# Substitutions in a helical minibinder against RsfS

The starting design was a 77-residue minibinder that laid two helices against the ribosomal silencing factor RsfS from Gammaproteobacteria. All structures here were modeled, so every effect on binding is a prediction rather than a measurement.

Target sequence: MQIDALKTLVIEALEDVKANDITMLDVSRLTSVTDWMVVASGTSSRHISALANSVITAAKENGVPPLGVEGENGADWVLVDLGDLVVHLMLPQTRELYDLERLWADLPTDSTDVGAGECAEDGAEEVGEEVKA

Starting design: PSEAEIEREIRALERAVAIFLDLAELARGNKEALERALMIAEVYVDGLKEAAGGNYTERSKELLRRFYRYKEELENQ

On the binder's first helix, F20 sat among the target's M37, H88, L100 and L103, while I19, D22, L23 and L26 lined the target loop running from L30 to T34. The binder's R15 paired with target D81. The second helix rested on the target's Y98 to L103 stretch and reached its W77.

Each variant was made from the best design so far, called the parent, and compared with it.

## F20H and D22N

Together, F20H and D22N were predicted to bind far worse, and the variant could not be placed reliably. Histidine put a more polar ring into a largely hydrophobic pocket, while asparagine removed the charge from a hydrogen bond partner of target T31. Either could have been responsible.

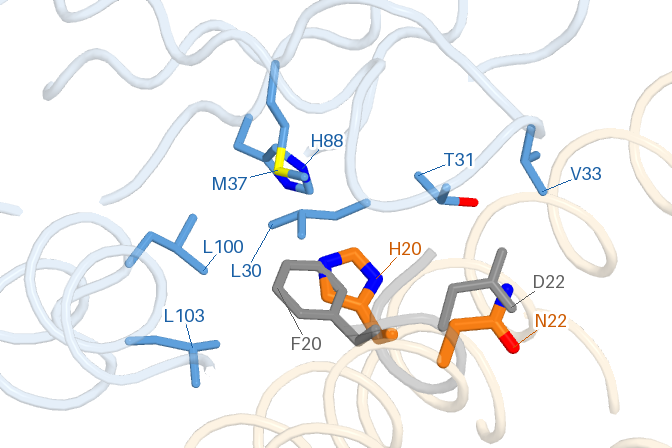
F20H and D22N near target T31, M37, H88 and L103, with old side chains gray, new ones orange and target residues blue. Only one of the repeated predictions is pictured each time, with dashes for its possible hydrogen bonds; the text follows the consensus of the predictions, so the two can differ.

## D22H

D22H alone was predicted to bind far worse. The aspartate had packed against target T31 and hydrogen-bonded to it, whereas histidine gave no dependable binding arrangement. A bulky ring may fit poorly against this loop.

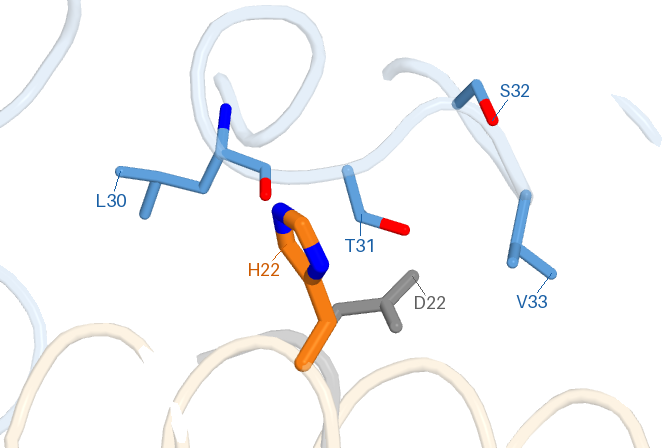
D22H beside target L30, T31, S32 and V33.

## R15L

With R15L, the design was predicted to bind worse. Arginine had formed a salt bridge with target D81 and hydrogen bonds to the backbone of V33 and G83. Leucine touched target V33 and V86, but hydrophobic packing apparently could not replace that polar network.

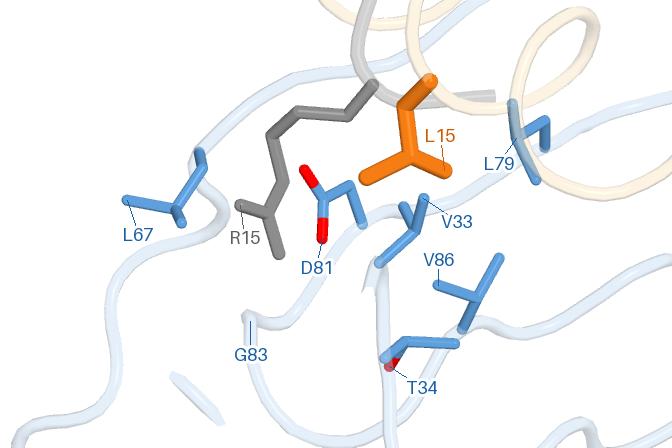
R15L among target V33, D81, G83 and V86.

## L23I

L23I left predicted binding about the same. Isoleucine kept the contact with target L30 and exchanged L107 for L103, seemingly an even trade between side chains of equal size. The parent kept its leucine.

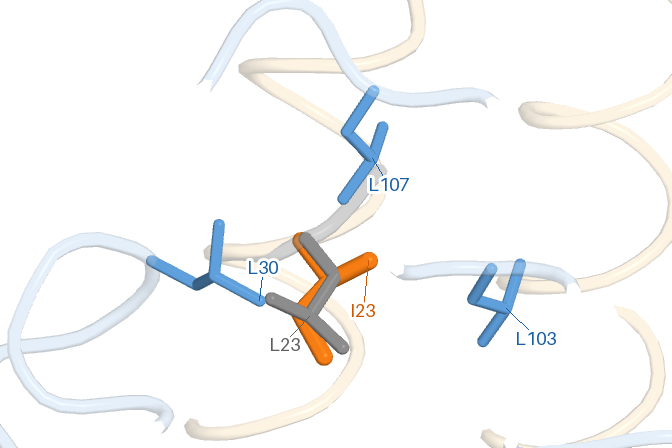
L23I with target L30, L103 and L107.

## E9N and A33D

The variant carrying E9N and A33D was predicted to bind much like the parent and was set aside. On the first helix, N9 removed a negative charge near target E70 and hydrogen-bonded to the V69 backbone. On the second, D33 introduced a negative charge beside target D106. The effects may have canceled.

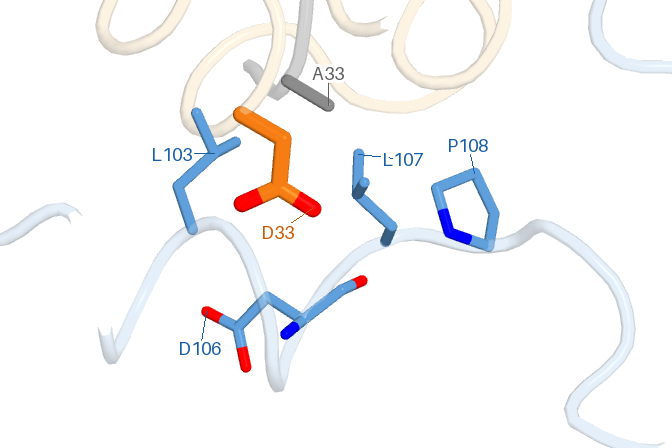
A33D near target L103, D106, L107 and P108.

## A18R and F20R

Pairing A18R with F20R made predicted binding far worse, leaving no trustworthy model of the complex. Binder A18 had only grazed target T31 and V33. Burying a charge in the pocket that held F20 is a plausible cause, though neither substitution was tested alone.

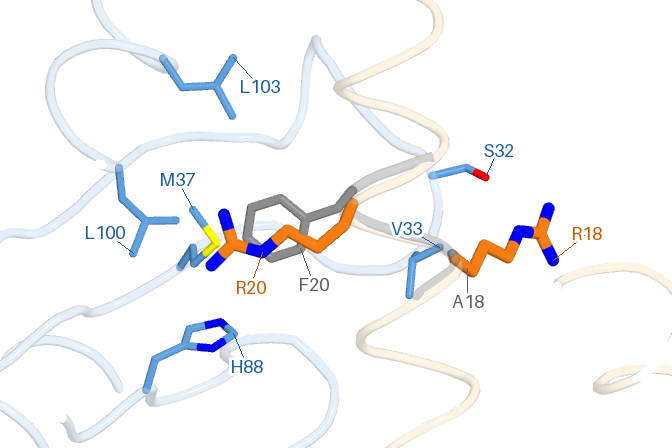
A18R and F20R laid onto the parent's pose, near target S32, V33, M37, H88 and L103.

## D22Q and N30R

D22Q with N30R was predicted to bind worse. Glutamine kept the hydrogen bond to target T31 and also bonded to S32, while R30, in a binder loop, reached the backbone of target D106. These added contacts do not explain the decline.

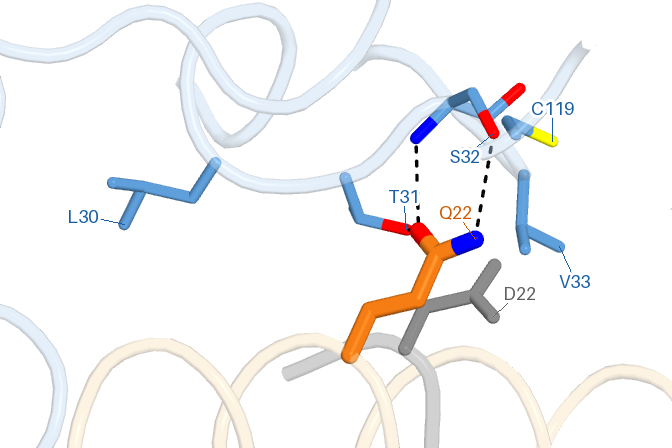
D22Q alongside target L30, T31, S32 and V33.

## Y44S

Predicted binding hardly changed with Y44S, which was not kept. The second-helix tyrosine had packed against target W77 and hydrogen-bonded to W77 and H88, while serine made no lasting contact. The tyrosine's interactions evidently brought little net benefit.

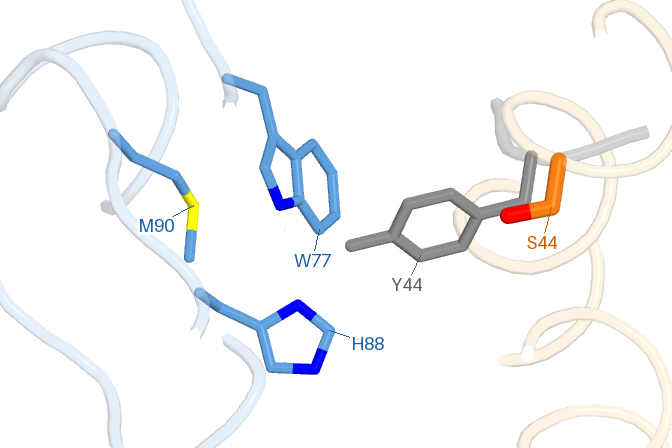
Y44S facing target W77, H88 and M90.

## F20V

The F20V variant was predicted to bind worse. Valine held none of phenylalanine's contacts with target M37, H88, L100 and L103. Hydrophobicity alone seemed insufficient without the length to reach into the pocket.

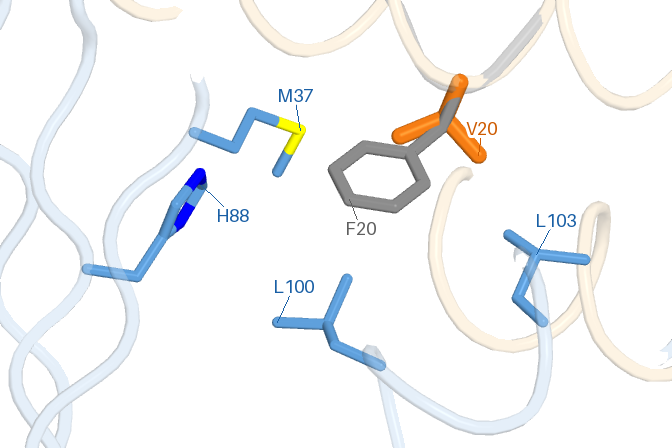
F20V with target M37, H88, L100 and L103.

## A27V and Y44D

Combined, A27V and Y44D were predicted to bind far worse, and no reliable placement emerged. Binder A27 had only brushed target L107. Valine might have crowded that spot, or aspartate might have been costly beside target W77. Since serine was tolerated at binder position 44, losing the ring was unlikely to be the whole cause.

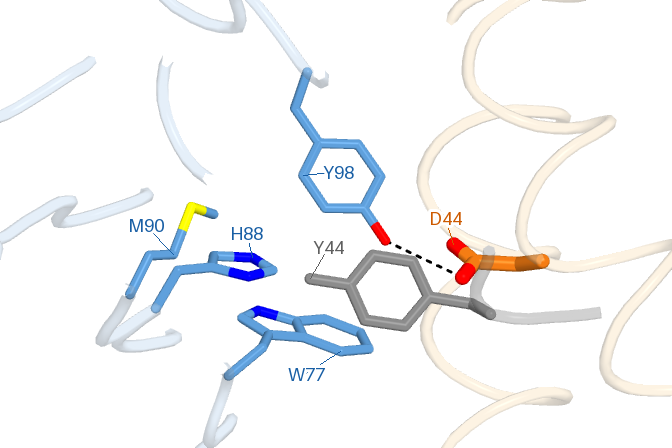
Y44D near target W77, H88, M90 and Y98.

## L23F

L23F was predicted to bind far better and became the parent. Leucine had touched target L30 and L107; phenylalanine kept both and reached V27, T31, M37 and L103. The larger side chain probably filled a hydrophobic hollow between the target's loop and helix. Elsewhere, binder R8 met target L67, binder E32 formed a salt bridge with target R102, and binder R36 hydrogen-bonded to the target's L97 backbone.

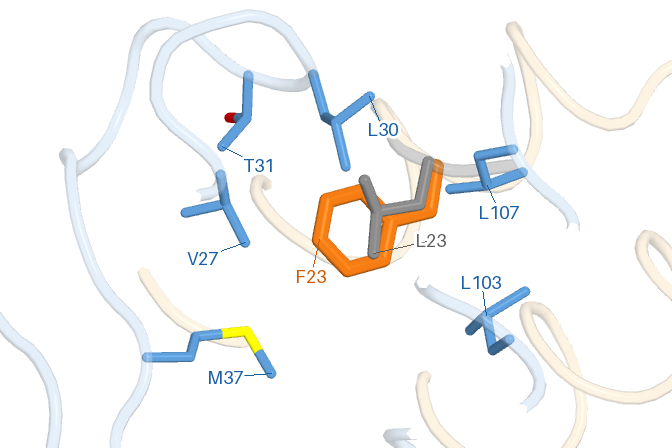
L23F among target V27, L30, T31, M37, L103 and L107.

## R8H and A37M

With R8H and A37M, the design was predicted to bind far worse. Histidine largely gave up arginine's packing against target L67. The methionine, on the second helix, kept alanine's contact with target L103 and added L107, but binder F20 lost touch with L103. Crowding near the pocket is possible, although the two effects were not separated.

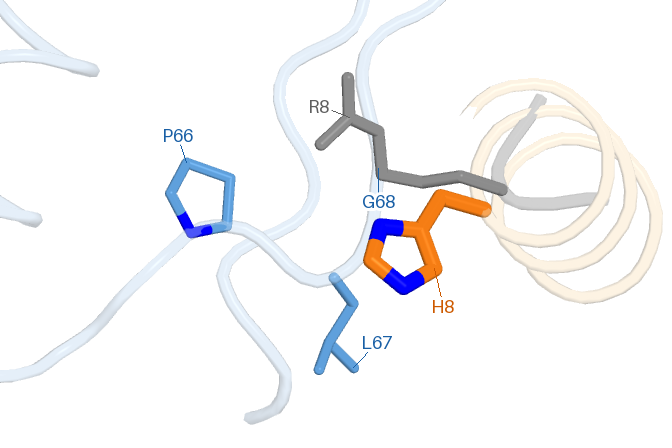
R8H beside target P66, L67 and G68.

## E9R and Y70L

E9R and Y70L together were predicted to bind better, and both were carried forward. Arginine replaced a like-charge encounter with target E70 by a salt bridge. The binder's own position 70, on its third helix, had no stable target contact before or after. The charge reversal is therefore the likelier explanation, though it was not isolated.

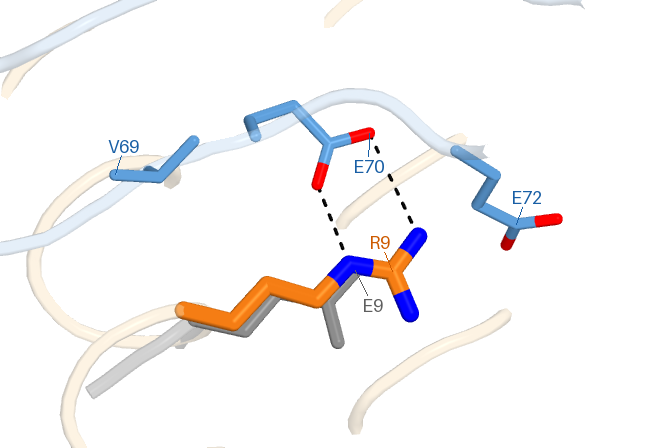
E9R near target V69, E70 and E72.

## Y44F

Y44F was predicted to bind better and joined the parent. Removing the hydroxyl eliminated hydrogen bonds to target W77 and H88, while the ring stayed against W77 and L79. Perhaps burying that hydroxyl cost more than its bonds returned, offsetting useful ring packing. That would also fit the tie between serine and tyrosine.

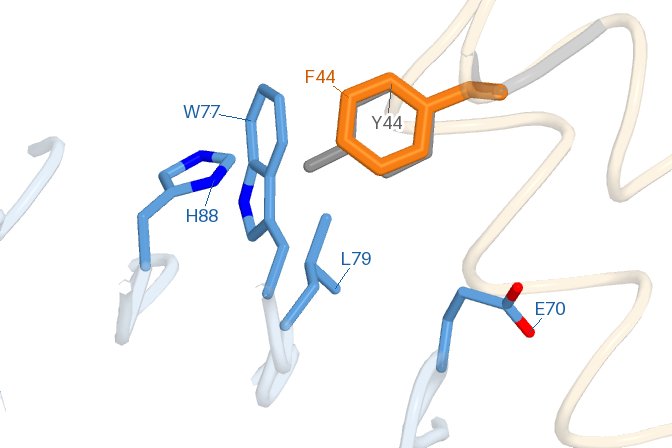
Y44F with target W77, L79 and H88.

## F23M and M39K

F23M plus M39K made little difference to predicted binding, so the parent stood. M23 retained the ring's contacts except target T31. On the second helix, K39 still lay against target Y98 and added packing and a backbone hydrogen bond at L97. Meanwhile, the binder lost the E32 salt bridge and the bond from R36 to target L97.

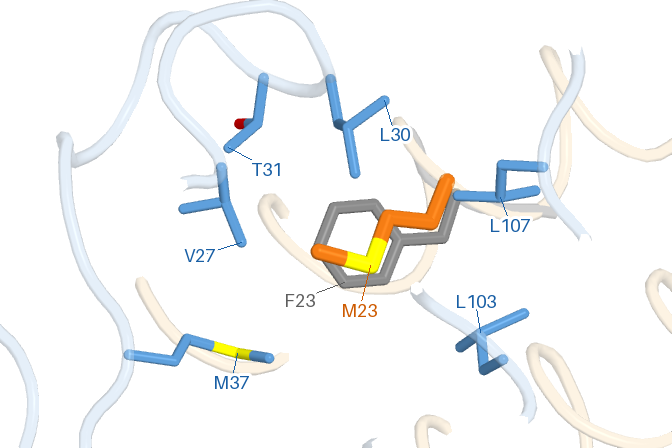
F23M amid target V27, L30, M37, L103 and L107.

## A12L

The A12L variant was predicted to bind about as well as the parent and was not adopted. Alanine had touched target G68, and leucine extended to V69, E70, L79 and D81. Binder R15 and I19 lost some packing, however, which may have offset the gain.

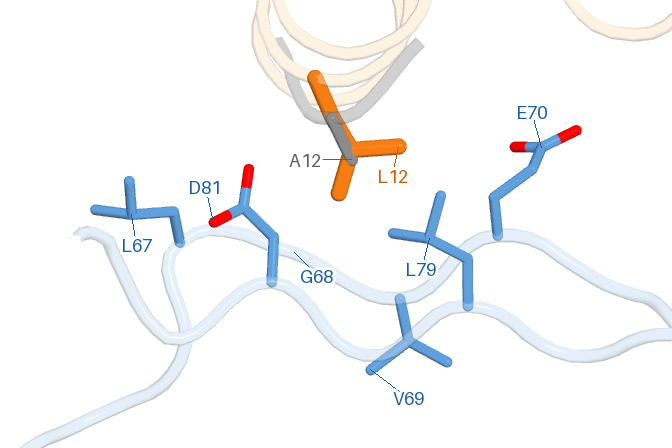
A12L against target G68, V69, E70, L79 and D81.

## F23D

Predicted binding was far worse with F23D, and the binder found no convincing position. A short, charged side chain presumably could neither fill phenylalanine's hydrophobic hollow nor easily shed its water there.

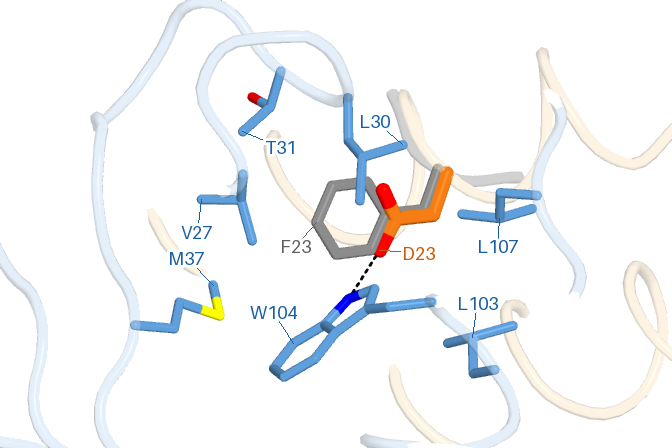
F23D with target V27, L30, M37, L103 and L107.

## E7R and R36E

E7R with R36E was predicted to bind comparably, and neither was kept. Binder position 7 had no persistent target contact either way. E36 still touched target L103 but lost arginine's packing against D99 and hydrogen bonds to the L97 and Y98 backbone. Relief of repulsion from target R102 may have compensated.

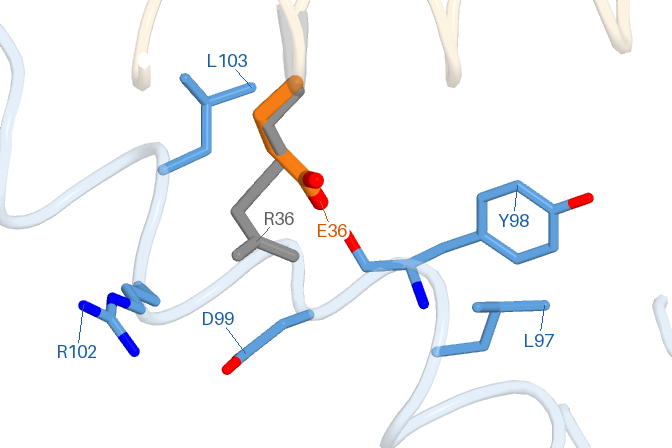
R36E near target L97, Y98, D99, R102 and L103.

## F23M

On its own, F23M left predicted binding essentially level, and phenylalanine stayed. Methionine lost target T31 but still reached V27, L30, M37, L103 and L107. This suggests that the hollow rewarded hydrophobic reach without requiring an aromatic ring.

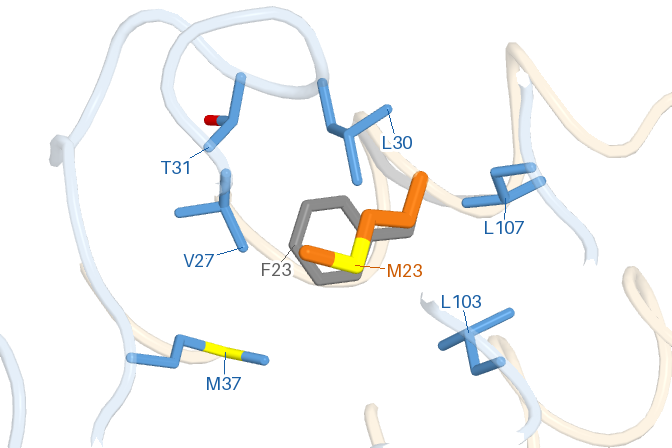
F23M beside target V27, L30, T31, M37, L103 and L107.

## The final design and what RsfS wants

The best design carried E9R, L23F, Y44F and Y70L, and was predicted to bind far better than the start, with a confidently modeled interface.

Final design: PSEAEIERRIRALERAVAIFLDFAELARGNKEALERALMIAEVFVDGLKEAAGGNYTERSKELLRRFYRLKEELENQ

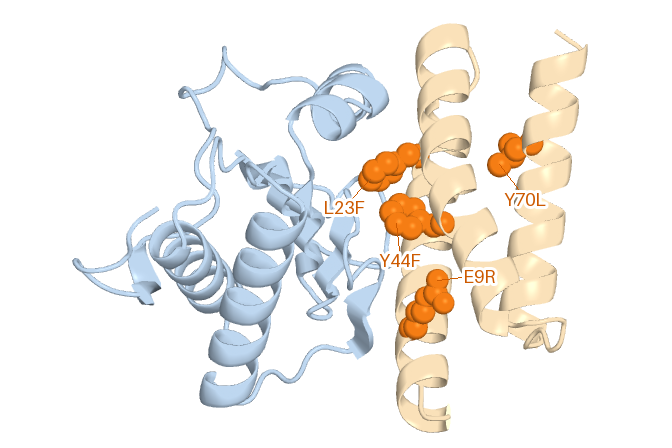
The final complex, with the target pale blue, the binder pale orange and side chains that differ from the start as orange spheres.

The predictions favored large hydrophobic side chains at binder positions 20 and 23, facing the target surface around M37 and L103. Phenylalanine was the best residue tried at 20, while phenylalanine or methionine served at 23. At binder position 44, they preferred a ring without a hydroxyl against target W77 and L79.

Around that core, they favored specific polar partners: binder R15 for target D81 and the nearby backbone, binder D22 for target T31, and probably binder R9 for target E70. Binder positions 12, 36 and 39 appeared more forgiving, and extra contacts alone did not guarantee better predicted binding.

The predictions argued against shrinking binder F20, replacing D22, trading R15 for a hydrophobic residue, or placing charge in the hydrophobic pockets, most clearly at position 23.